The target is 4-hydroxythreonine-4-phosphate dehydrogenase PdxA from unclassified Candidatus Omnitrophota.

Target sequence: MKKKVVVTIGDPAGCGPYISLKAIEGIKYKNVEIFLVGDEKILHKINIFKRVKKVVNLIDVKTPRIQKIKKGVASLMGGRASLRYLERALEIIKRENIKTLITAPLSKEAVSLVLPEFRGHTEYLADYFQVKDFAMMMVSPWIKVVLVTRHILLRDVGVSLKKETFLRNFRLVSSFLREKFKIKNPRLVVTSVNPHAGIETFLEREEKIIREAIEETEEEVFGPYPADTLFIKENRKKYHCIICCYHDQAMIPFKLLSLWRGVNLTIGLPIIRTSPAHGVAYEVVRRNKIPFHFSMEEAIKLGLKLS

Starting minibinder sequence: MREYTEENLKPYFRVLTDEDEARAMAELRADLREAFADYLEQNGGDEDAALADLIERIGYYVL

The two are predicted to dock like this:
């Protein structure tokens, strides 16, 4: 009956506290119970907190000395708090059998001061849930993209691409689109790795691998097509999701098309997890300027809808 | 103050239509109006200061 969702405020020195409160205040929720995980000593300094406190279940982590944090800079204190909020959120998810997590931005730099191997929310959550088959989908009203490779050097992309990698992503993405987005017949498309889909260099290994995966899959998959033309509106609107071979191939057009409304969606987890598709915005916070809350608002709305 | 609506989420659940795109652009305009109102309040009613803040913020997220 009543949906339950956990929202973490991310790095207390960044934009997360403000954008979490602002996004929650701006949306009327029916039959939703929101667990807001953070530090009250950080949140109470933000003007809108008193109104938001009335409509959430505040989980006050009570991080020692957190009120002394220097805003707008990565720090050990900020990294510790960020991690504590995430850990407490996962405890609540388990205890309350909650299926939805919305994470405001944290700093990999700050958290790495506490946990040197930290690589971000996505990898942390996949490890926590012991999931091997997961993907990052970046979504906005205009486009969905999935990254086949992440966090590797450009020169390593070609050798890392295997037919099975594409086949796994085709199944994972199509299943998620059917199951959560209720798209009966998902239409996926894959970018080529090489310019002009490798035509000039004759049967490039990467494009051949992609074509073989497309021929073998039971999913409806098109391509590979050159990225520079695929992202043109008349071409991209034929498909539900674009599968990209490397990070910048996806993220450059995604950021340009999605502006301040992009959402990072983790697919393959036993829960729905979304986050705004931007960072902690330390400079905005340090200058005492108001960050945009719109991606956080979108992340909450979409997370609730997909649950 | 904007309310959550099912119409705002429809583009996520289908291939984008021209109507979906128009609605998304209208939402972007509404976002800017909301941000400007907040910046105007923070700047004590100074429209030029609020516009400067808005332009800078757009640049931060788009650049």
């Amino acid at each position: 009956m009543k949906k339950k969702v956990v929202v973490t405020i991310g790095d207390p020195a960044g934009c997360g506290p403000y954008i979490s409160l602002k996004a929650i205040e701006g949306i009327k929720y029916k039959n939703v119970e929101i667990f807001l995980v953070g530090d009250e000593k950080i949140l109470h300094k933000i003007n809108i907190f008193k109104r938001v406190k009335k409509v959430v279940n505040l989980i006050d982590v009570k991080t020692p000395r957190i009120q002394k944090i220097k805003k707008g800079v990565a720090s050990l204190m900020g990294g510790r708090a960020s991690l504590r909020y995430l850990e407490r959120a996962l405890e609540i998810i388990k205890r309350e059998n909650i299926k939805t997590l919305i994470t405001a931005p944290l700093s990999k730099e700050a958290v790495s001061l506490v946990l040197p191997e930290f690589r971000g929310h996505t990898e942390y959550l996949a490890d926590y849930f012991q999931v091997k088959d997961f993907a990052m989908m970046m979504v906005s009203p205009w486009i969905k993209v999935v990254l086949v490779t992440r966090h590797i050097l450009l020169r390593d992309v070609g050798v890392s691409l295997k037919k099975e990698t594409f086949l796994r992503n085709f199944r994972l993405v199509s299943s998620f689109l059917r199951e959560k987005f209720k798209i009966k017949n998902p239409r996926l498309v894959v970018t080529s790795v090489n310019p002009h889909a490798g035509i000039e260099t004759f049967l490039e290994r990467e494009e051949k691998i992609i074509r073989e995966a497309i021929e073998e899959t039971e999913e409806e998959v098109f391509g590979p097509y050159p990225a520079d033309t695929l992202f043109i509106k008349e071409n991209r609107k034929k498909y539900h999701c674009i599968i990209c071979c490397y990070h910048d191939q996806a993220m450059i057009p995604f950021k340009l098309l999605s502006l301040w409304r992009g959402v990072n969606l983790t697919i393959g987890l036993p829960i729905i997890r979304t986050s705004p598709a931007h960072g902690v915005a330390y400079e905005v916070v340090r200058r005492n300027k108001i960050p945009f809350h719109f991606s956080m608002e979108e992340a909450i709305k979409l997370g609730l809808k997909l649950s | 103050m904007r309310e959550y609506t099912e119409e705002n989420l429809k583009p996520y659940f289908r291939v984008l239509t021209d109507e979906d795109e128009a609605r998304a652009m209208a939402e972007l305009r509404a976002d800017l109006r909301e941000a400007f109102a907040d910046y105007l309040e923070q700047n004590g009613g100074d429209e030029d200061a609020a516009l400067a803040d808005l332009i800078e913020r757009i640049g931060y997220y788009v650049l």

None of these binders was made or assayed, so every structure and binding outcome is a prediction.

## Variant 1

What does p.Leu16Lys + p.Asp53Asn + p.Tyr60Phe do? The binder's loop residue Leu16 rests on target Trp142; in helix 2, Asp53 pairs with target Lys289 and Tyr60 touches target Ala281 and Val284.

This variant is expected to be a weaker binder than the start. The pose shifts: Lys16 meets target Lys237, Asn53 loses the salt bridge, and Phe60 has no stable partner. Any of these changes could be responsible.

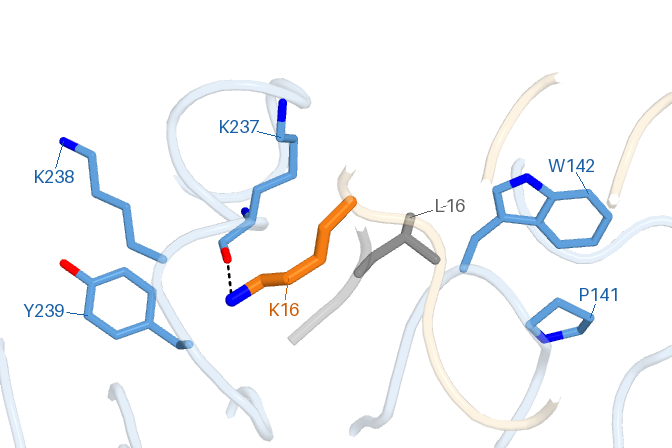
p.Leu16Lys, old side chain gray and new orange, with target residues including Trp142 and Lys237 in blue. Here and below, any dashes link polar atoms that lie close in one sampled model; some don't hold up in repeat predictions, and the text doesn't count them.

## Variant 2

How does p.Glu7Ala + p.Val15Pro + p.Ala24Leu fare? In the binder's loop, Glu7 has no steady partner and Val15 touches target Lys237 and His240; helix 1's Ala24 meets target Trp142.

Expected to be a stronger binder, it becomes the running best. Leu24 reaches target Pro141 as well as Trp142, while Ala7 and Pro15 make no lasting contact. Added hydrophobic coverage may explain the gain, though no edit is isolated here.

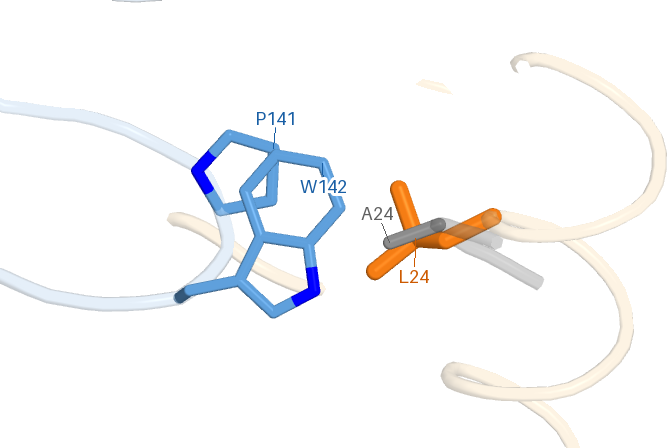
p.Ala24Leu beside target Pro141 and Trp142.

## Variant 3

What follows from p.Phe13Asn, in the binder's loop, where the ring lies against target Phe181, Lys305 and Leu306?

Predicted binding is about the same, and the running best stays. Asn13 touches target Ile183, and the binder's N-terminal contacts rearrange, perhaps offsetting the lost ring.

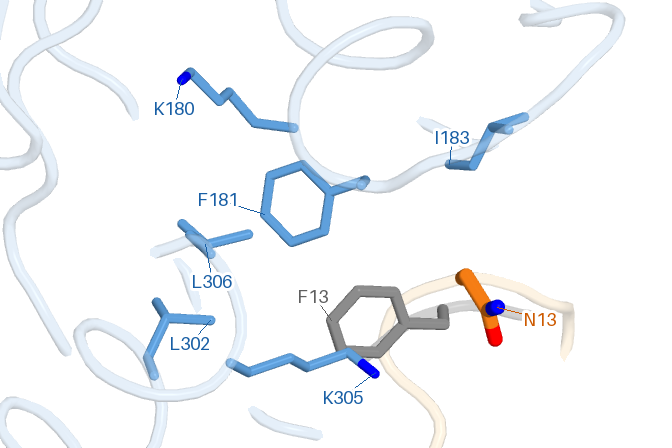
p.Phe13Asn with target Phe181, Ile183, Lys305 and Leu306.

## Variant 4

Binder Glu27 pairs with target Arg261, binder Leu28 contacts target Trp142, Leu259 and Trp260, and binder Arg57 lies on target Val284 and Phe292. What happens with p.Glu27Asn + p.Leu28Met + p.Arg57Lys, spanning both helices?

A weaker binder is expected. Asn27 loses the salt bridge, Met28 adds target Arg261, and Lys57 keeps both partners. The lost charge pair is one plausible cause.

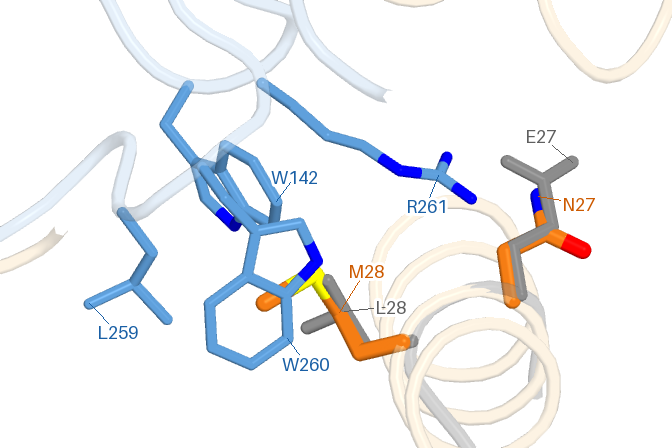
p.Leu28Met + p.Glu27Asn near target Trp142, Leu259, Trp260 and Arg261.

## Variant 5

What about p.Tyr12Leu + p.Glu21Gln + p.Glu34Thr? The binder's loop residue Tyr12 contacts target Val139, Ser140, Pro141 and Leu302, and hydrogen-bonds to target Glu298 and, through backbone, Lys144. On helix 1, Glu21 pairs with target Lys233 and Glu34 hydrogen-bonds to target His293.

The result is expected to be a much weaker binder. Leu12 lands by target Arg187, Gln21 disengages, and Thr34 touches target Phe294. Losing the tyrosine's network probably matters, although the edits cannot be separated.

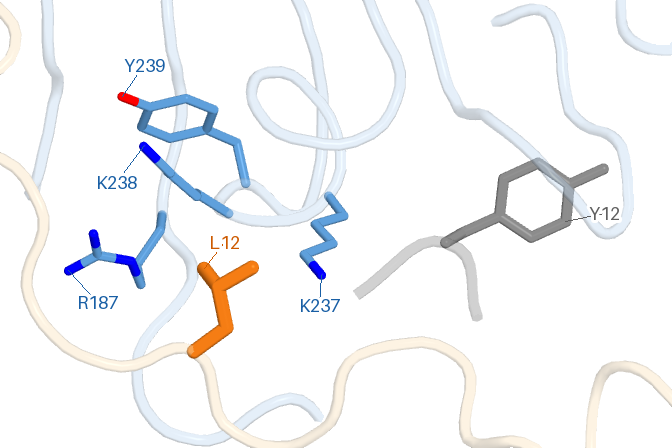
p.Tyr12Leu, with the old binder laid onto the new pose, near target Arg187, Lys237, Lys238 and Tyr239.

## Variant 6

How does p.Glu21Lys alone affect the binder, given the glutamate's salt bridge to target Lys233?

It is expected to be a weaker binder. Lys21 sits near that same target lysine, so repulsion likely replaces attraction.

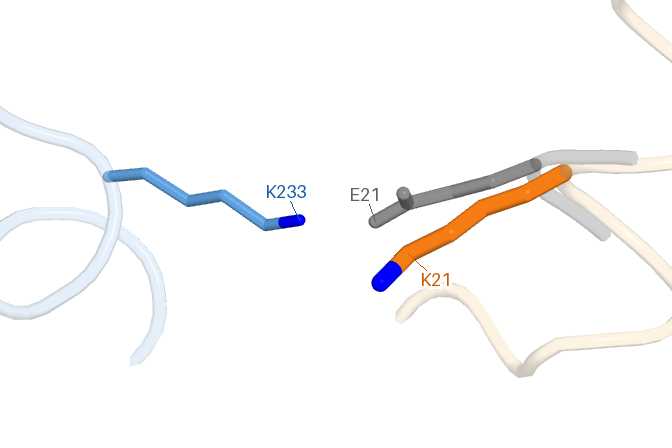
p.Glu21Lys beside target Lys233.

## Variant 7

What comes of p.Phe13Glu + p.Glu34Trp + p.Tyr61Phe? Binder Phe13 touches target Phe181, Lys305 and Leu306, and binder Glu34 hydrogen-bonds to target His293. Helix 2's Tyr61 contacts target Trp260, His278 and Phe292, hydrogen-bonding to the last one's backbone.

Binding is expected to be similar, so the edits are dropped. Glu13 pairs with target Lys305, Trp34 covers target Lys22, Gly26 and His293, and Phe61 meets target Leu259, Trp260 and Phe292. New contacts may balance the lost hydrogen bonds.

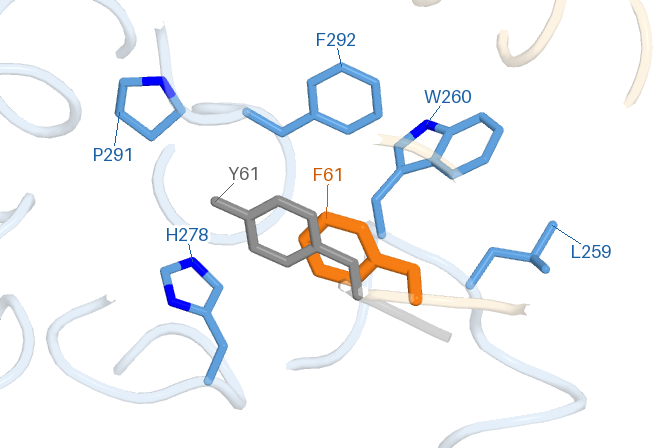
p.Tyr61Phe among target Leu259, Trp260, His278 and Phe292.

## Variant 8

Binder Leu24 covers target Pro141 and Trp142. What does p.Leu24Gly do?

A much weaker binder is expected. Gly24 only grazes target Trp142. Removing the side chain likely uncovers this hydrophobic patch, and glycine may also loosen helix 1.

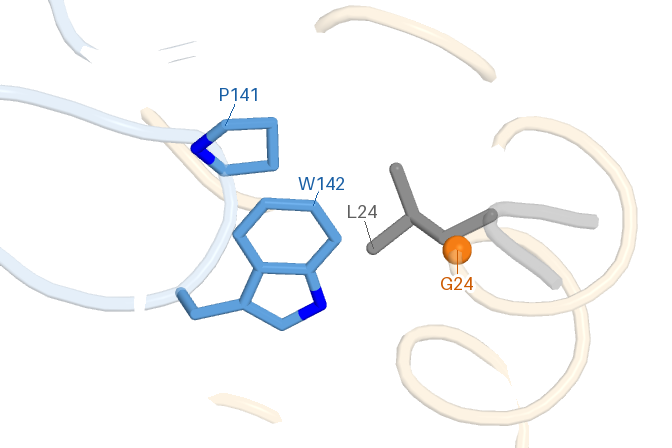
p.Leu24Gly beside target Pro141 and Trp142.

## Variant 9

What is the effect of p.Leu63Gln at the binder's C-terminus, where leucine has no stable target contact?

Predicted binding hardly changes, and leucine stays. Gln63 just brushes target Lys255, probably too lightly to matter.

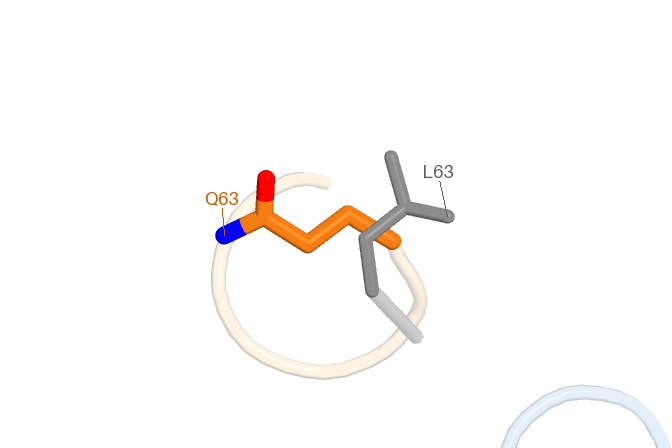
p.Leu63Gln, with no target residue near enough to draw.

## Variant 10

How does p.Asp31Glu + p.Glu56Pro + p.Leu63Gly compare? On helix 1, binder Asp31 hydrogen-bonds to target Trp260, lies against it and Phe294, and pairs with target Arg261. Binder Glu56 pairs with target Arg287, while binder Leu63 is unengaged.

It is expected to be a much weaker binder. Glu31 keeps the polar bonds but loses packing against target Trp260, and neither Pro56 nor Gly63 holds a contact. Proline removes a salt bridge and may distort helix 2, so the cause could be shared.

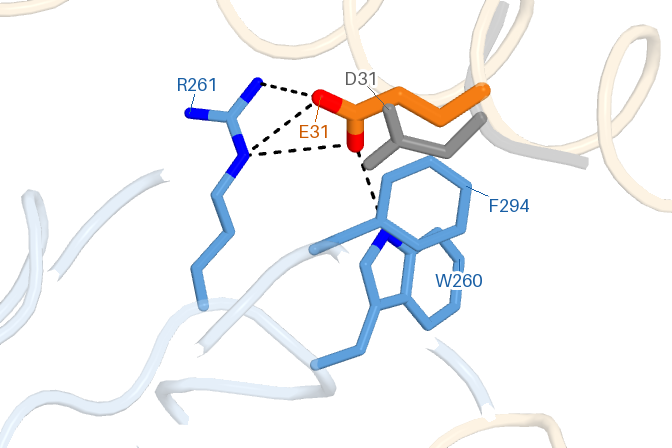
p.Asp31Glu with target Trp260, Arg261 and Phe294.

## Variant 11

What happens with p.Asp31Ile alone, where the binder's aspartate engages target Trp260, Arg261 and Phe294?

A much weaker binder is expected. No reliable pose emerges, so the new contacts are unknown. Isoleucine's side chain can form neither the hydrogen bond nor the salt bridge, which may explain the loss.

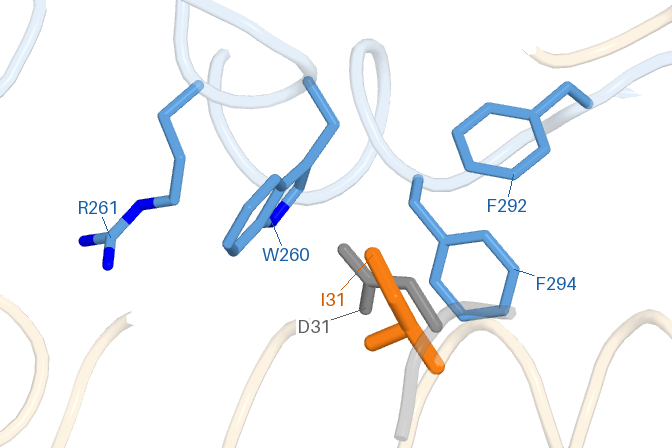
p.Asp31Ile with target Trp260, Arg261, Phe292 and Phe294.

## Variant 12

On helix 1, binder Leu28 sits against target Trp142, Leu259 and Trp260. What follows from p.Leu28Ala?

This is expected to be a stronger binder and becomes the running best. Ala28 only skims target Leu259 and Trp260, while binder Leu63 gains target Ile252. The local contacts do not explain the gain; perhaps a small residue lets the helices settle better.

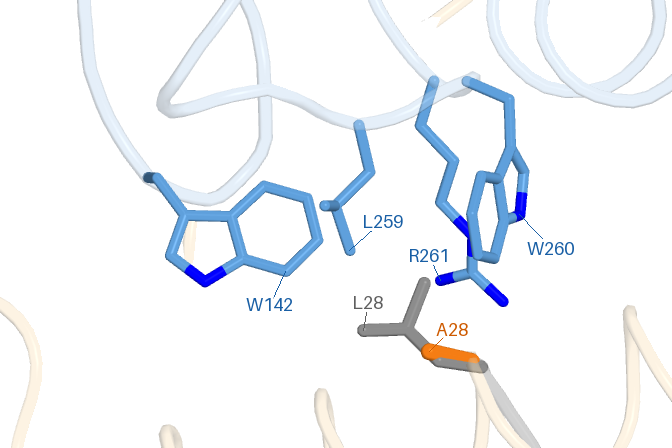
p.Leu28Ala near target Trp142, Leu259 and Trp260.

## Variant 13

What does p.Asp31Tyr + p.Arg57Trp + p.Leu63Phe do? Binder Asp31 still engages target Trp260, Arg261 and Phe294. Binder Arg57 contacts target Val284, Lys289 and Phe292 and hydrogen-bonds to the Ile290 backbone; binder Leu63 now touches target Ile252, Lys255 and Leu256.

The variant is expected to be a much weaker binder. Tyr31 keeps its neighbours but trades its polar bonds for one to target Glu298. Trp57 loses target Ile290 and Phe292 while gaining Glu283 and Arg287, and Phe63 merely grazes target Lys255. The bulky rings may fit poorly.

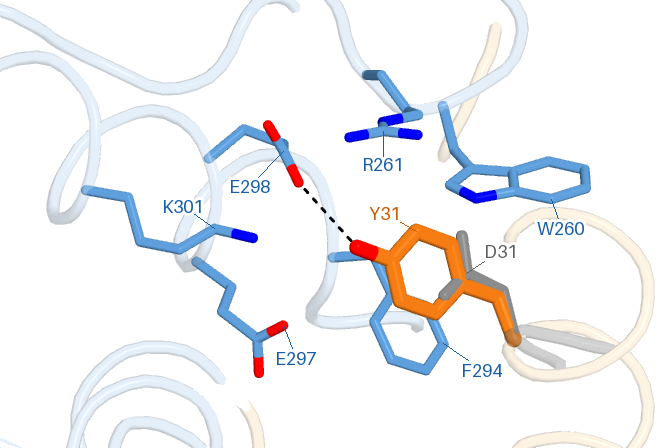
p.Asp31Tyr with target Trp260, Arg261, Phe294 and Glu298.

## Variant 14

How does p.Leu24Thr fare, where the binder's leucine lies on target Pro141 and Trp142?

A weaker binder is expected. Thr24 touches both residues, but being smaller and more polar, it probably covers them less well.

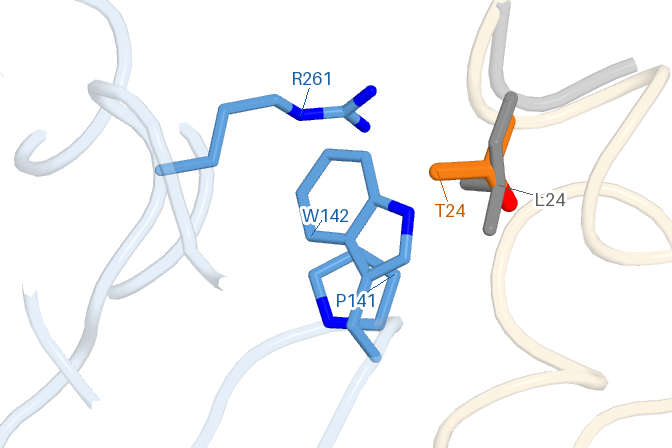
p.Leu24Thr beside target Pro141 and Trp142.

## Variant 15

What about p.Tyr61Phe alone? The binder's tyrosine touches target Trp260, His278 and Phe292 and hydrogen-bonds to the Phe292 backbone.

This variant is expected to be a weaker binder. Phe61 meets target Leu259, Trp260 and Phe292 but lacks the hydroxyl, whose bond likely helps position the ring in this setting.

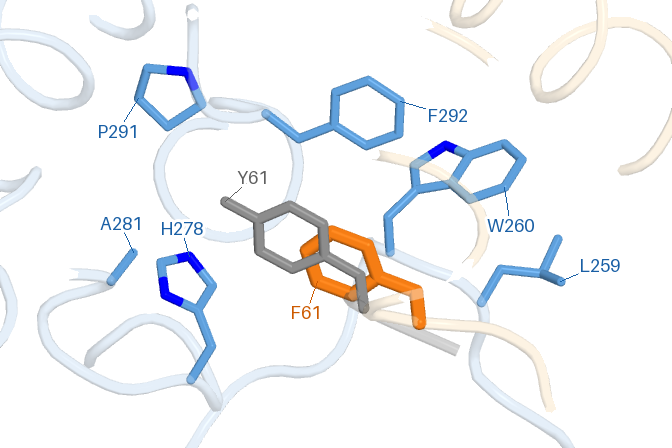
p.Tyr61Phe among target Leu259, Trp260, His278 and Phe292.

## Variant 16

What comes of p.Lys10Asp + p.Arg57Met + p.Tyr61Phe? The binder's loop residue Lys10 has no steady partner, its Arg57 engages target Val284, Lys289, Ile290 and Phe292, and its Tyr61 sits as before.

Expected to be a stronger binder, this becomes the running best. Asp10 forms a salt bridge with target Lys305, Met57 lies on target Val284 and Phe292, and Phe61 contacts target His278, Ala281, Pro291 and Phe292. Since p.Tyr61Phe alone is unfavorable, the new charge pair may outweigh its cost, or methionine may let the ring sit better.

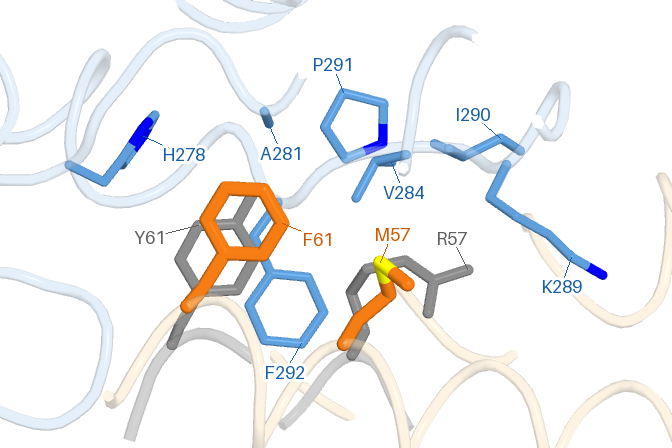
p.Tyr61Phe + p.Arg57Met with target His278, Ala281, Val284, Pro291 and Phe292.

## Variant 17

How does p.Tyr4Ile + p.Leu16Met + p.Leu32Met compare? In the binder's loop, Tyr4 is now unengaged and Leu16 touches target Trp142; helix 1's Leu32 touches target Trp260.

About equal binding is expected, and the running best stays. Ile4 reaches target Leu304 and Lys305, both methionines keep the old partners, and Met32 adds target Phe292 and Phe294. Binder Ala35 loses target Phe292, so packing may simply be redistributed.

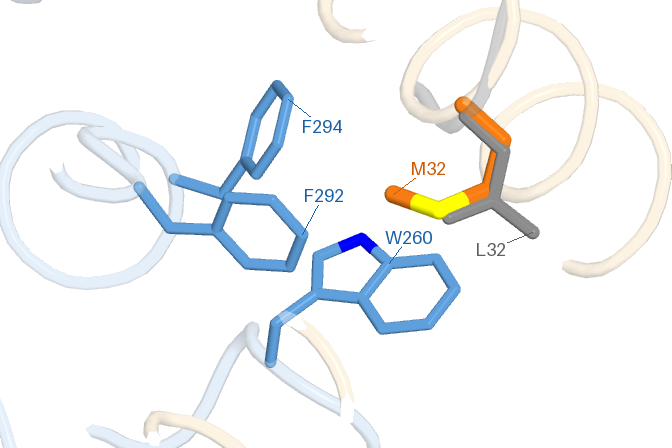
p.Leu32Met near target Trp260, Phe292 and Phe294.

## What the predictions favor

The overall best is variant 16, expected to be a much stronger binder than the start. It carries p.Glu7Ala + p.Lys10Asp + p.Val15Pro + p.Ala24Leu + p.Leu28Ala + p.Arg57Met + p.Tyr61Phe.

Final sequence: MREYTEANLDPYFRPLTDEDEARLMAEARADLREAFADYLEQNGGDEDAALADLIEMIGYFVL

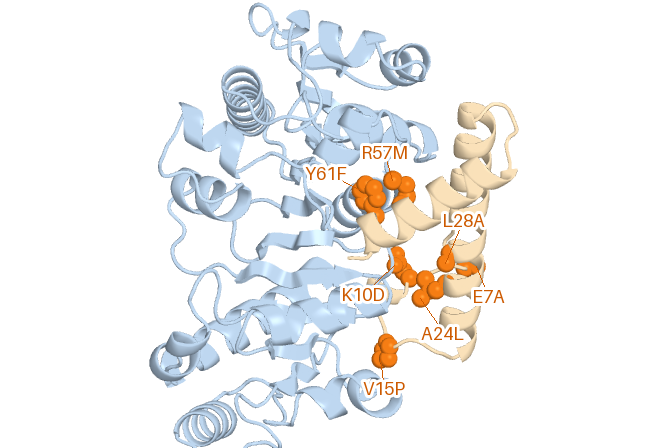
The final complex, target pale blue and binder pale orange, with side chains that differ from the start as orange spheres.

The predictions favor hydrophobic cover over target Pro141, Trp142, Trp260 and Phe292, bordered by acidic binder residues facing target lysines and arginines. Single edits support leucine at binder position 24, a small alanine at 28, glutamate at 21 and aspartate at 31. Combined edits suggest, less firmly, keeping binder Tyr12, Glu27 and Glu56. At position 61, tyrosine is preferred in isolation, while phenylalanine is favored as part of a set with binder Asp10 and Met57. Positions 13 and 63 tolerate some polar replacements.

The predictions argue against glycine or threonine at binder position 24, a positive charge at 21 and isoleucine at 31, and more tentatively against longer side chains at 31 or proline within helix 2.